Interviewer: The target is a DUF416 family protein from Flavobacterium, with this sequence: MDNECFEFRDEISEKLVDLDDQKKTIFSLLICKRLFPNYVFFSKKYEYGDPSKLETIISTLFRDVLENNKTLKIDNYINIVENITPDTQDYDTILASFALDACTSILSTLYFLKDGDFENLVDVATYARDTVDMFIQERDDLDINDIQMDQLIEEDPFMQRELKRQFEVVDYLTNIKSESLSIIDLSSLRELAKDDIIDISLLRNV

The starting nanobody, numbered sequentially like the target, is: QVQLVESGGGLVQVGGSLRLSCVVSGSDFNDYKVGWYRQAPGKRREMVADITDDGSTDYAGSVKGRFTISRDNAKKTSYLQMNNVKPEDTGVYYCRLLDLIEYWGQGTQVTVSS

A model of the two together, with the target as the first chain:
């Protein structure tokens, strides 16, 4: 099962590396967008953080990348996100781990934009997979000692959907021939990635 | 081109009611979050209410129980029903549509007279 996790990371990394930075950023922001509702849920329930600030950062990064503009406030955004990221040691709930992944996906995207470190981009893809993994384990009360646990997770419709759409988004971006994205491209990317990553209403005791 | 047009603003007496409308064109309205914001003279723009694509709502504490946000996806329209208005509700009310990026309307003035 660890081999399948390494296989995913290697496979998505191989497809991402050939995208230009604009397309890499779009891939990352689409993931940030579908993780963000988990932060909103946590923030409302535990009265912590500031979802409006994260929402504004994500939408500003989308505008900048779609308009091919450099983001001027990267260090400020990093500081904002760090200050409103929950410490999971302070909470006895899986919801804090989902909120953390939402925040760290944004932080990794910001560090990629700042330093060009490709591993931060691959990390964002991994955070999305990790969130779905944790959701399936919690939804189904899976036993870490069950020899079938990794197969159950891998075969789950939520995991299949997330992995499939990551590769579909990369494949779409790879096949764009023009130097700029069209309105049709934006519509297609929106459709490929529009569903939330998990469904918190399916969890017991939320 | 995405366009948001607010309407329904005007003068309203304290304790009265007013209904704002936001009509959206040039987008796939059904899948996106709609918000209402307001800006009083000399103050920052603040969130009033929002409604997600699945109908979940959120309200600022100062308007909870008095204002109701709704959406009609067939008309690509969001409504803000303002009841029991107070002088502090005076301001310019803006509609916000969030898809990949956020879009703003031009705003509609609401003035609460005592």
């Amino acid at each position: 099962m660890d081999n399948e996790c390494f296989e995913f990371r290697d496979e998505i990394s191989e497809k991402l590396v050939d995208l230009d930075d604009q397309k890499k950023t779009i891939f990352s922001l689409l993931i940030c967008k579908r993780l963000f509702p988990n932060y909103v849920f946590f923030s409302k329930k535990y009265e912590y953080g500031d979802p409006s600030k994260l929402e504004t950062i994500i939408s500003t990064l989308f505008r900048d990348v779609l308009e091919n503009n450099k983001t001027l406030k990267i260090d400020n955004y990093i500081n904002i996100v760090e200050n409103i990221t929950p410490d999971t040691q302070d909470y006895d709930t899986i919801l804090a781990s989902f909120a953390l992944d939402a925040c760290t996906s944004i932080l990794s995207t910001l560090y990629f934009l700042k330093d060009g470190d490709f591993e931060n981009l691959v990390d964002v893809a991994t955070y999305a997979r990790d969130t779905v993994d944790m959701f399936i384990q919690e939804r189904d009360d899976l036993d870490i000692n069950d020899i079938q646990m990794d197969q159950l997770i891998e075969e789950d419709p939520f995991m299949q959907r997330e992995l499939k759409r990551q590769f579909e988004v990369v494949d779409y971006l790879t096949n764009i021939k023009s130097e700029s994205l069209s309105i049709i491209d934006l519509s297609s990317l929106r459709e490929l990635a529009k569903d939330d990553i998990i469904d918190i209403s399916l969890l017991r005791n939320v | 081109q995405v366009q948001l047009v607010e309407s329904g603003g005007g003068l309203v007496q304290v304790g009265g009611s007013l209904r704002l409308s936001c009509v959206v064109s040039g987008s796939d309205f059904n899948d996106y979050k709609v918000g209402w914001y307001r800006q009083a003279p000399g103050k920052r723009r603040e969130m009033v209410a929002d409604i997600t694509d699945d109908g979940s709502t959120d309200y600022a504490g100062s308007v909870k129980g008095r204002f109701t946000i709704s959406r009609d996806n067939a008309k690509k329209t969001s409504y803000l029903q303002m009841n029991n208005v107070k002088p502090e509700d005076t301001g310019v009310y803006y509609c916000r549509l969030l898809d990949l990026i956020e879009y703003w309307g031009q705003g509609t003035q609401v003035t609460v007279s005592s």

Designer: Every structure and outcome here comes from computational prediction, not measurement.

Interviewer: Round one makes two changes to the binder, R96K and L100Y, both in its CDR3 loop. R96 forms a salt bridge with target E55, and L100 rests against target F62. Would swapping to this variant improve our hit?

Designer: No, it is a predicted setback, so the start remains our working design. The variant has no reliable placement on the target, and neither change can be blamed alone.

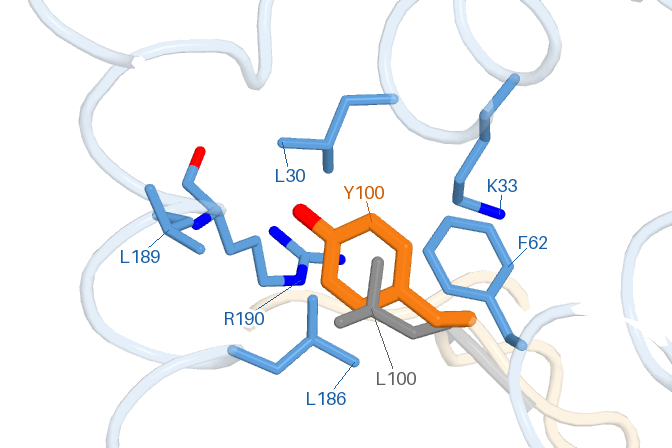
Binder change L100Y, old side chain gray and new orange, is shown with target residues including L30, F62 and L186 in blue. These views use one predicted model apiece and draw its polar contacts as dashes; some don't hold up in repeat predictions, and the text doesn't count them.

Interviewer: Round two tries D31G and L98R. In CDR1, D31 pairs with target K194 but sits near the like-charged E191; in CDR3, L98 touches target E55. Would this outcompete the working design?

Designer: No, it would be expected to lose. Its position on the target is uncertain, so contacts cannot explain why.

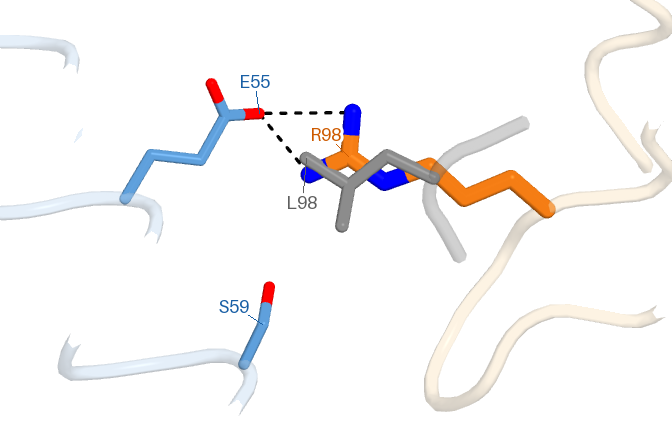
Binder change L98R appears with target E55 and S59.

Interviewer: Round three brings D31F and L100F, replacing the aspartate by target K194 and the leucine on target F62. Is this going to bind worse?

Designer: No, it is predicted to bind far better and becomes the working design. F31 lies against target R190, while F100 reaches target L30, K33, F62, L186 and R190. Binder E102 also gains a backbone hydrogen bond to target S59. The ring at 100 probably fills a largely hydrophobic pocket better than leucine, though either change could contribute.

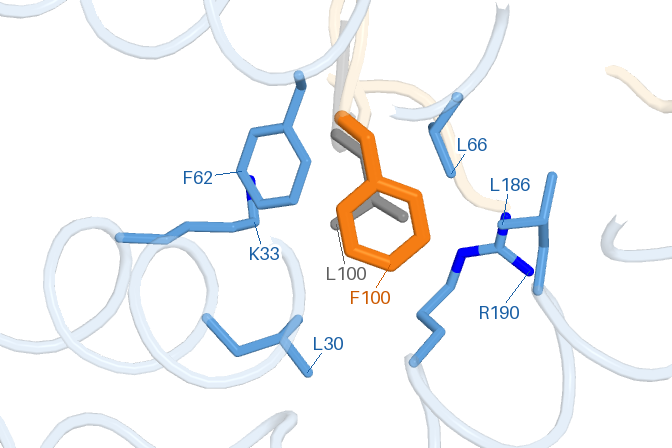
Binder change L100F is shown among target L30, K33, F62, L66, L186 and R190.

Interviewer: Round four is D99A. This CDR3 aspartate lies against target R190, forms a salt bridge with it, and makes a backbone hydrogen bond to target K33. I need something at least as good as the working design. Does this clear that bar?

Designer: No, the prediction falls far short, with no dependable binding arrangement. Alanine cannot pair with arginine, which suggests the carboxylate anchors the loop.

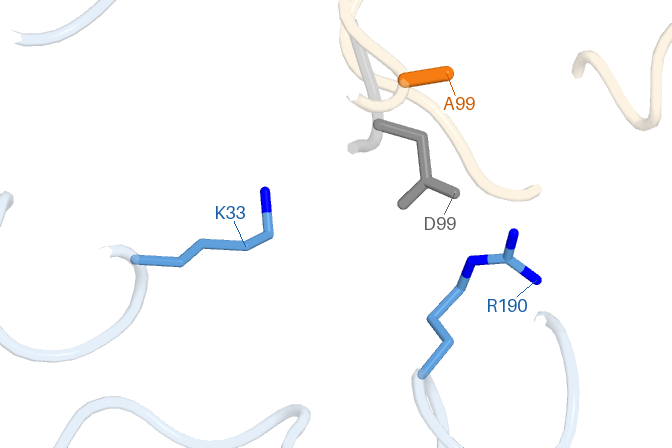
Binder change D99A is laid onto the earlier pose beside target K33 and R190.

Interviewer: Round five combines D58Q, R96E and Y103V. D58 in CDR2 pairs with target K44, R96 with target E55, and Y103 in CDR3 grazes target R63. Is this a stronger or weaker candidate?

Designer: Far weaker, the prediction suggests, and no clear pose emerges. Glutamate at 96 could repel target E55, but the other changes may matter too.

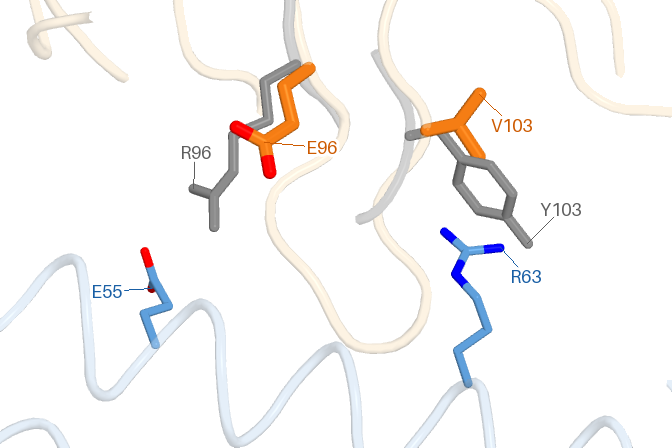
Binder changes R96E and Y103V are laid onto the earlier pose with target E55 and R63.

Interviewer: Round six tries K33E, F100M and E102L. The binder's K33, in CDR1, pairs with target E55, F100 occupies the pocket, and E102 makes backbone hydrogen bonds to target S59 and R63. Is this favourable for binding?

Designer: No, it is computed to be strongly unfavourable, with no trustworthy placement. Reversing a charge beside target E55 and losing the ring are both plausible causes.

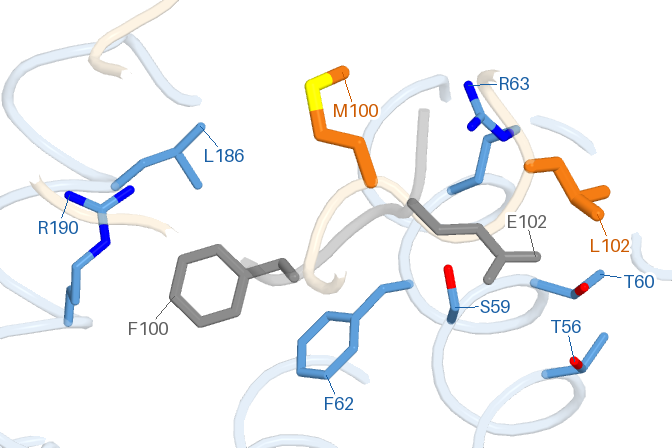
Binder changes F100M and E102L are laid onto the earlier pose near target S59, F62, R63 and L186.

Interviewer: Round seven makes R96G, L98T and Y103F. R96 and L98 both contact target E55, and Y103 brushes target R63. Would adopting this improve our hit?

Designer: No, it is a large predicted setback. Positions 96 and 98 lose steady contact and the binder shifts, with F103 meeting target S59 and binder D28 meeting the like-charged target E67. The salt bridges to target E55 and K44 disappear, as does F31's contact. Stripping the side chains around E55 may let the binder slide.

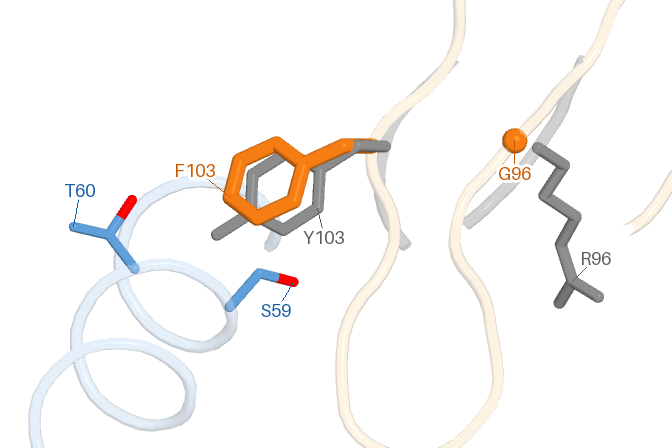
Binder changes Y103F and R96G appear with target S59 and T60, the old binder laid onto the new pose.

Interviewer: Round eight combines V34A, D54K and L98V. V34 in CDR1 and D54 in CDR2 have no consistent target contact, while L98 touches target E55. Would this outcompete the working design?

Designer: Yes, it is expected to, and all three changes carry forward. V98 still touches E55, and A34 and K54 make no steady contact. Elsewhere, binder Y37 and E102 gain hydrogen bonds to target S52 and T56 respectively, and D99 gains a salt bridge with target K33. The binder may seat more snugly, but no single change can take the credit.

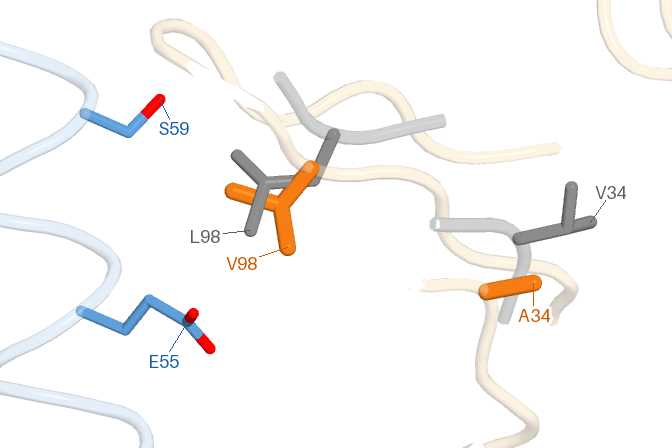
Binder changes L98V and V34A are shown with target E55 and S59.

Interviewer: Round nine tries F31D and V98L, restoring two starting residues. F31 leans on target R190 and V98 on target E55. Will this bind worse?

Designer: Yes, worse by prediction. D31 and L98 touch the same partners, but the hydrogen bonds to target S52 and T56 go, along with a like-charge encounter between binder R44 and target K53. That suggests F31, V98 or both help seat the binder.

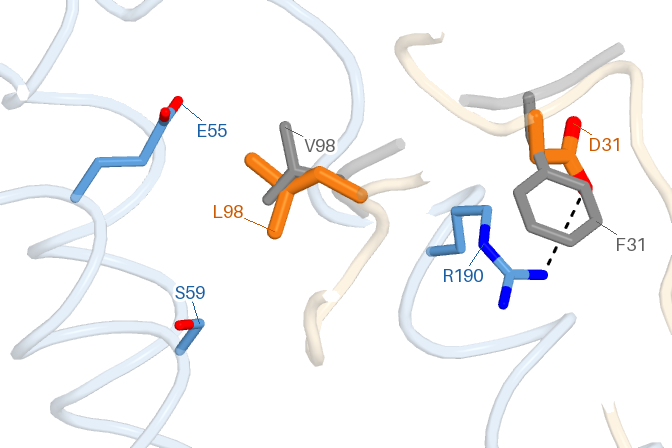
Binder changes V98L and F31D appear with target E55, S59 and R190.

Interviewer: Round ten is R96K alone. The arginine lies against target E55 and forms a salt bridge with it. Does lysine at least match the working design?

Designer: Yes, it is predicted to surpass it, so we keep K96. The salt bridge survives without the packing, and binder E102 now sits near the like-charged E55. Those contacts don't explain the gain. The result does cast suspicion on L100Y in round one, although the surrounding sequence differs.

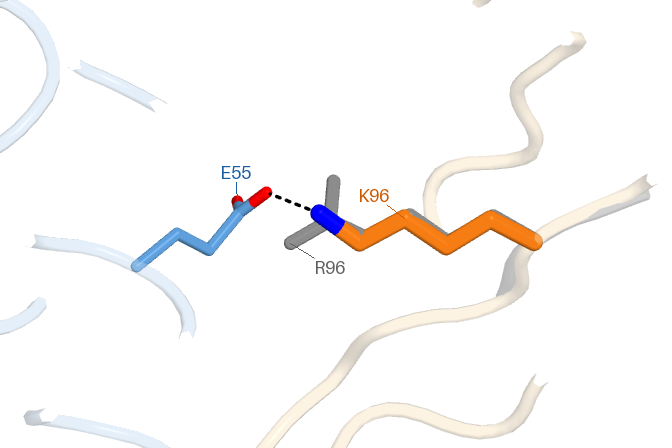
Binder change R96K is shown beside target E55.

Interviewer: Round eleven is F31L, replacing the ring against target R190. Is that a stronger or weaker candidate?

Designer: Much weaker, as modelled. L31 still touches R190, but binder D99 loses its salt bridge with target K33. A flat ring may suit arginine's flat, charged group better and help keep neighbouring contacts aligned.

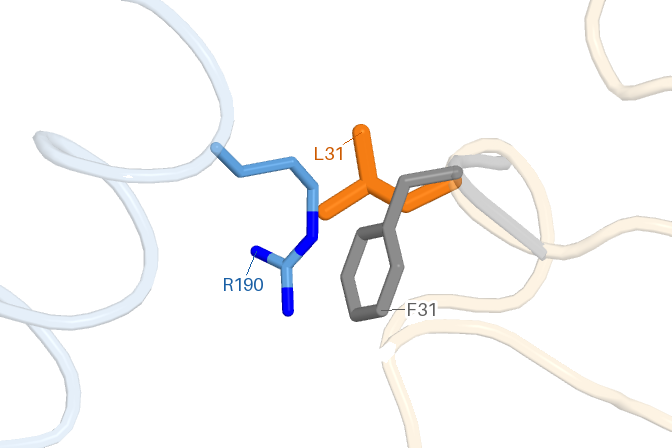
Binder change F31L is shown beside target R190.

Interviewer: Round twelve is Y59G, in CDR2, where the tyrosine makes a backbone hydrogen bond to target K44. Is that a favourable change?

Designer: It is predicted to be about neutral, and the working design keeps Y59. Glycine makes the same bond, so the side chain seems to contribute little.

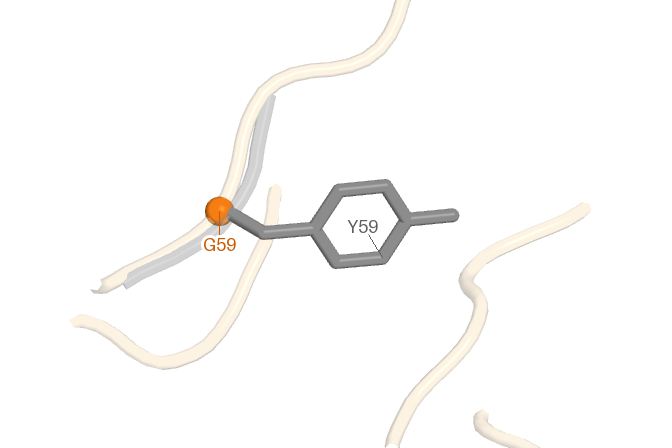
Binder change Y59G is shown with no target residue near enough to draw.

Interviewer: Round thirteen combines D58E, Y59V and I101A. D58 and Y59 both engage target K44, and I101 in CDR3 nestles against target F62 and R63. Would switching improve our hit?

Designer: No, it is a major computed setback, without a reliable pose. Alanine may leave a gap beside F62, and the longer glutamate may fit K44 poorly, but the effects cannot be separated.

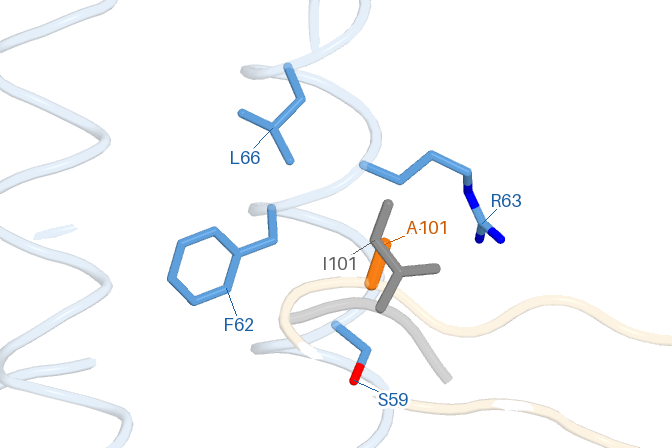
Binder change I101A appears with target S59, F62, R63 and L66.

Interviewer: Round fourteen makes F31N and F100L. F31 rests on target R190, and F100 fills the pocket around target F62. Would this outcompete the working design?

Designer: No, it is expected to lose heavily. N31 has no steady contact, L100 reaches only F62, and the bridge from binder D99 to target K33 disappears. The smaller side chains apparently cannot cover the same surface.

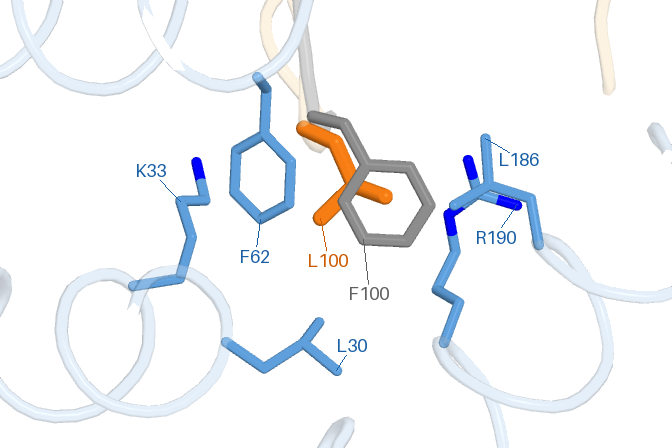
Binder change F100L is shown among target L30, K33, F62, L186 and R190.

Interviewer: Round fifteen tries D58I, F100K and Y103E. D58 pairs with target K44, F100 sits in the pocket, and Y103 skims target R63. Is this going to bind worse?

Designer: Yes, far worse in the prediction, with no convincing placement. Burying lysine among hydrophobic residues is probably costly, and isoleucine cannot replace the salt bridge to K44.

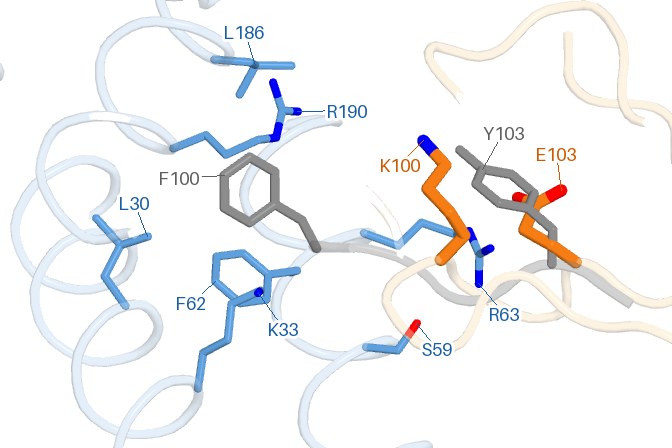
Binder changes F100K and Y103E are laid onto the earlier pose near target L30, F62, R63 and L186.

Interviewer: Round sixteen brings F31Y and I101Y. F31 touches target R190, and I101 touches target F62 and R63. Is this at least as good as the working design?

Designer: No, it is predicted to fall well short. Y31 keeps its partner, but Y101 trades F62 for target L66 while retaining R63. Backbone hydrogen bonds to target K44 and S59 are lost. Extra bulk at 101 may displace the binder, though the new hydroxyl at 31 could also matter.

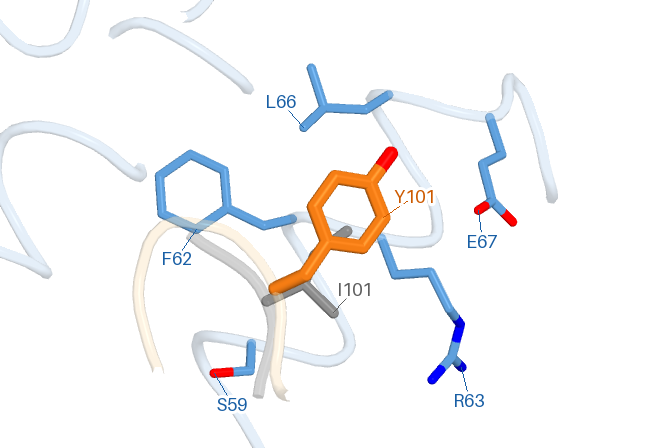
Binder change I101Y appears with target S59, F62, R63, L66 and E67.

Interviewer: Round seventeen combines K33R and D99G. Binder K33 pairs with target E55, while D99 bridges target K33 and R190. Is this candidate stronger or weaker?

Designer: Far weaker, it seems from the prediction, and its pose is uncertain. Losing the aspartate is the likely cause, given D99A, so arginine at 33 cannot be judged separately.

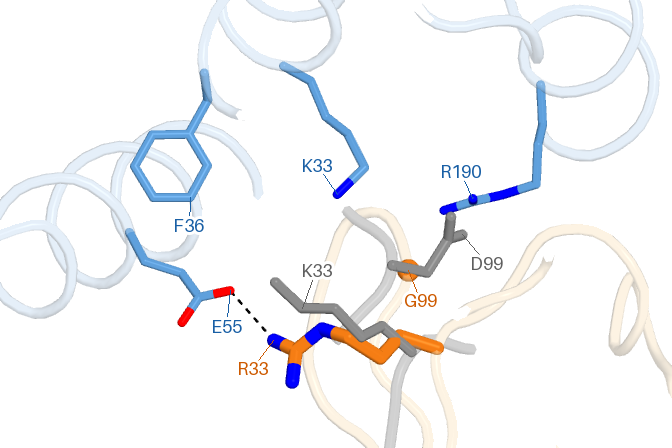
Binder changes D99G and K33R appear with target K33, F36, E55 and R190.

Interviewer: Which design comes out best overall?

Designer: The one from round ten, predicted to bind far better than the start. It carries D31F, V34A, D54K, R96K, L98V and L100F: QVQLVESGGGLVQVGGSLRLSCVVSGSDFNFYKAGWYRQAPGKRREMVADITDKGSTDYAGSVKGRFTISRDNAKKTSYLQMNNVKPEDTGVYYCKLVDFIEYWGQGTQVTVSS

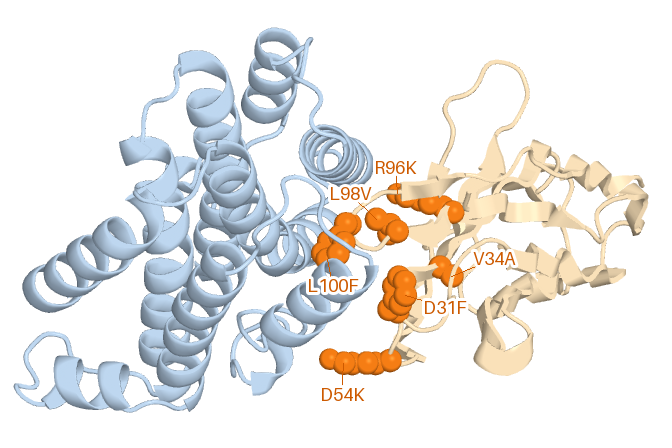
The final complex shows the target in pale blue and the binder in pale orange, with side chains that differ from the start as orange spheres.

Interviewer: What does this target want from a binder?

Designer: The final interface is confidently modelled, and the predictions favour a hydrophobic centre in CDR3 surrounded by complementary charges. Binder F100 fills the pocket lined by target L30, F62 and L186, with I101 against target F62 and R63. D99 supplies a negative charge between target K33 and R190, and phenylalanine at 31 covers R190. Single changes give the clearest support for D99 and F31.

Around target E55, the favoured arrangement has positive charges at binder 33 and 96, with lysine preferred at 96 in this setting, and a compact valine at 98. Binder D58 pairs with target K44. K54 reaches target D195 in the final model, though its contribution is never isolated, and the side chain at binder 59 looks dispensable.

The predictions argue against removing the charge at 99 or the ring at 31. More tentatively, since these changes come in groups, they disfavour acidic replacements facing target E55, replacing phenylalanine at 100, and making 101 much smaller or bulkier.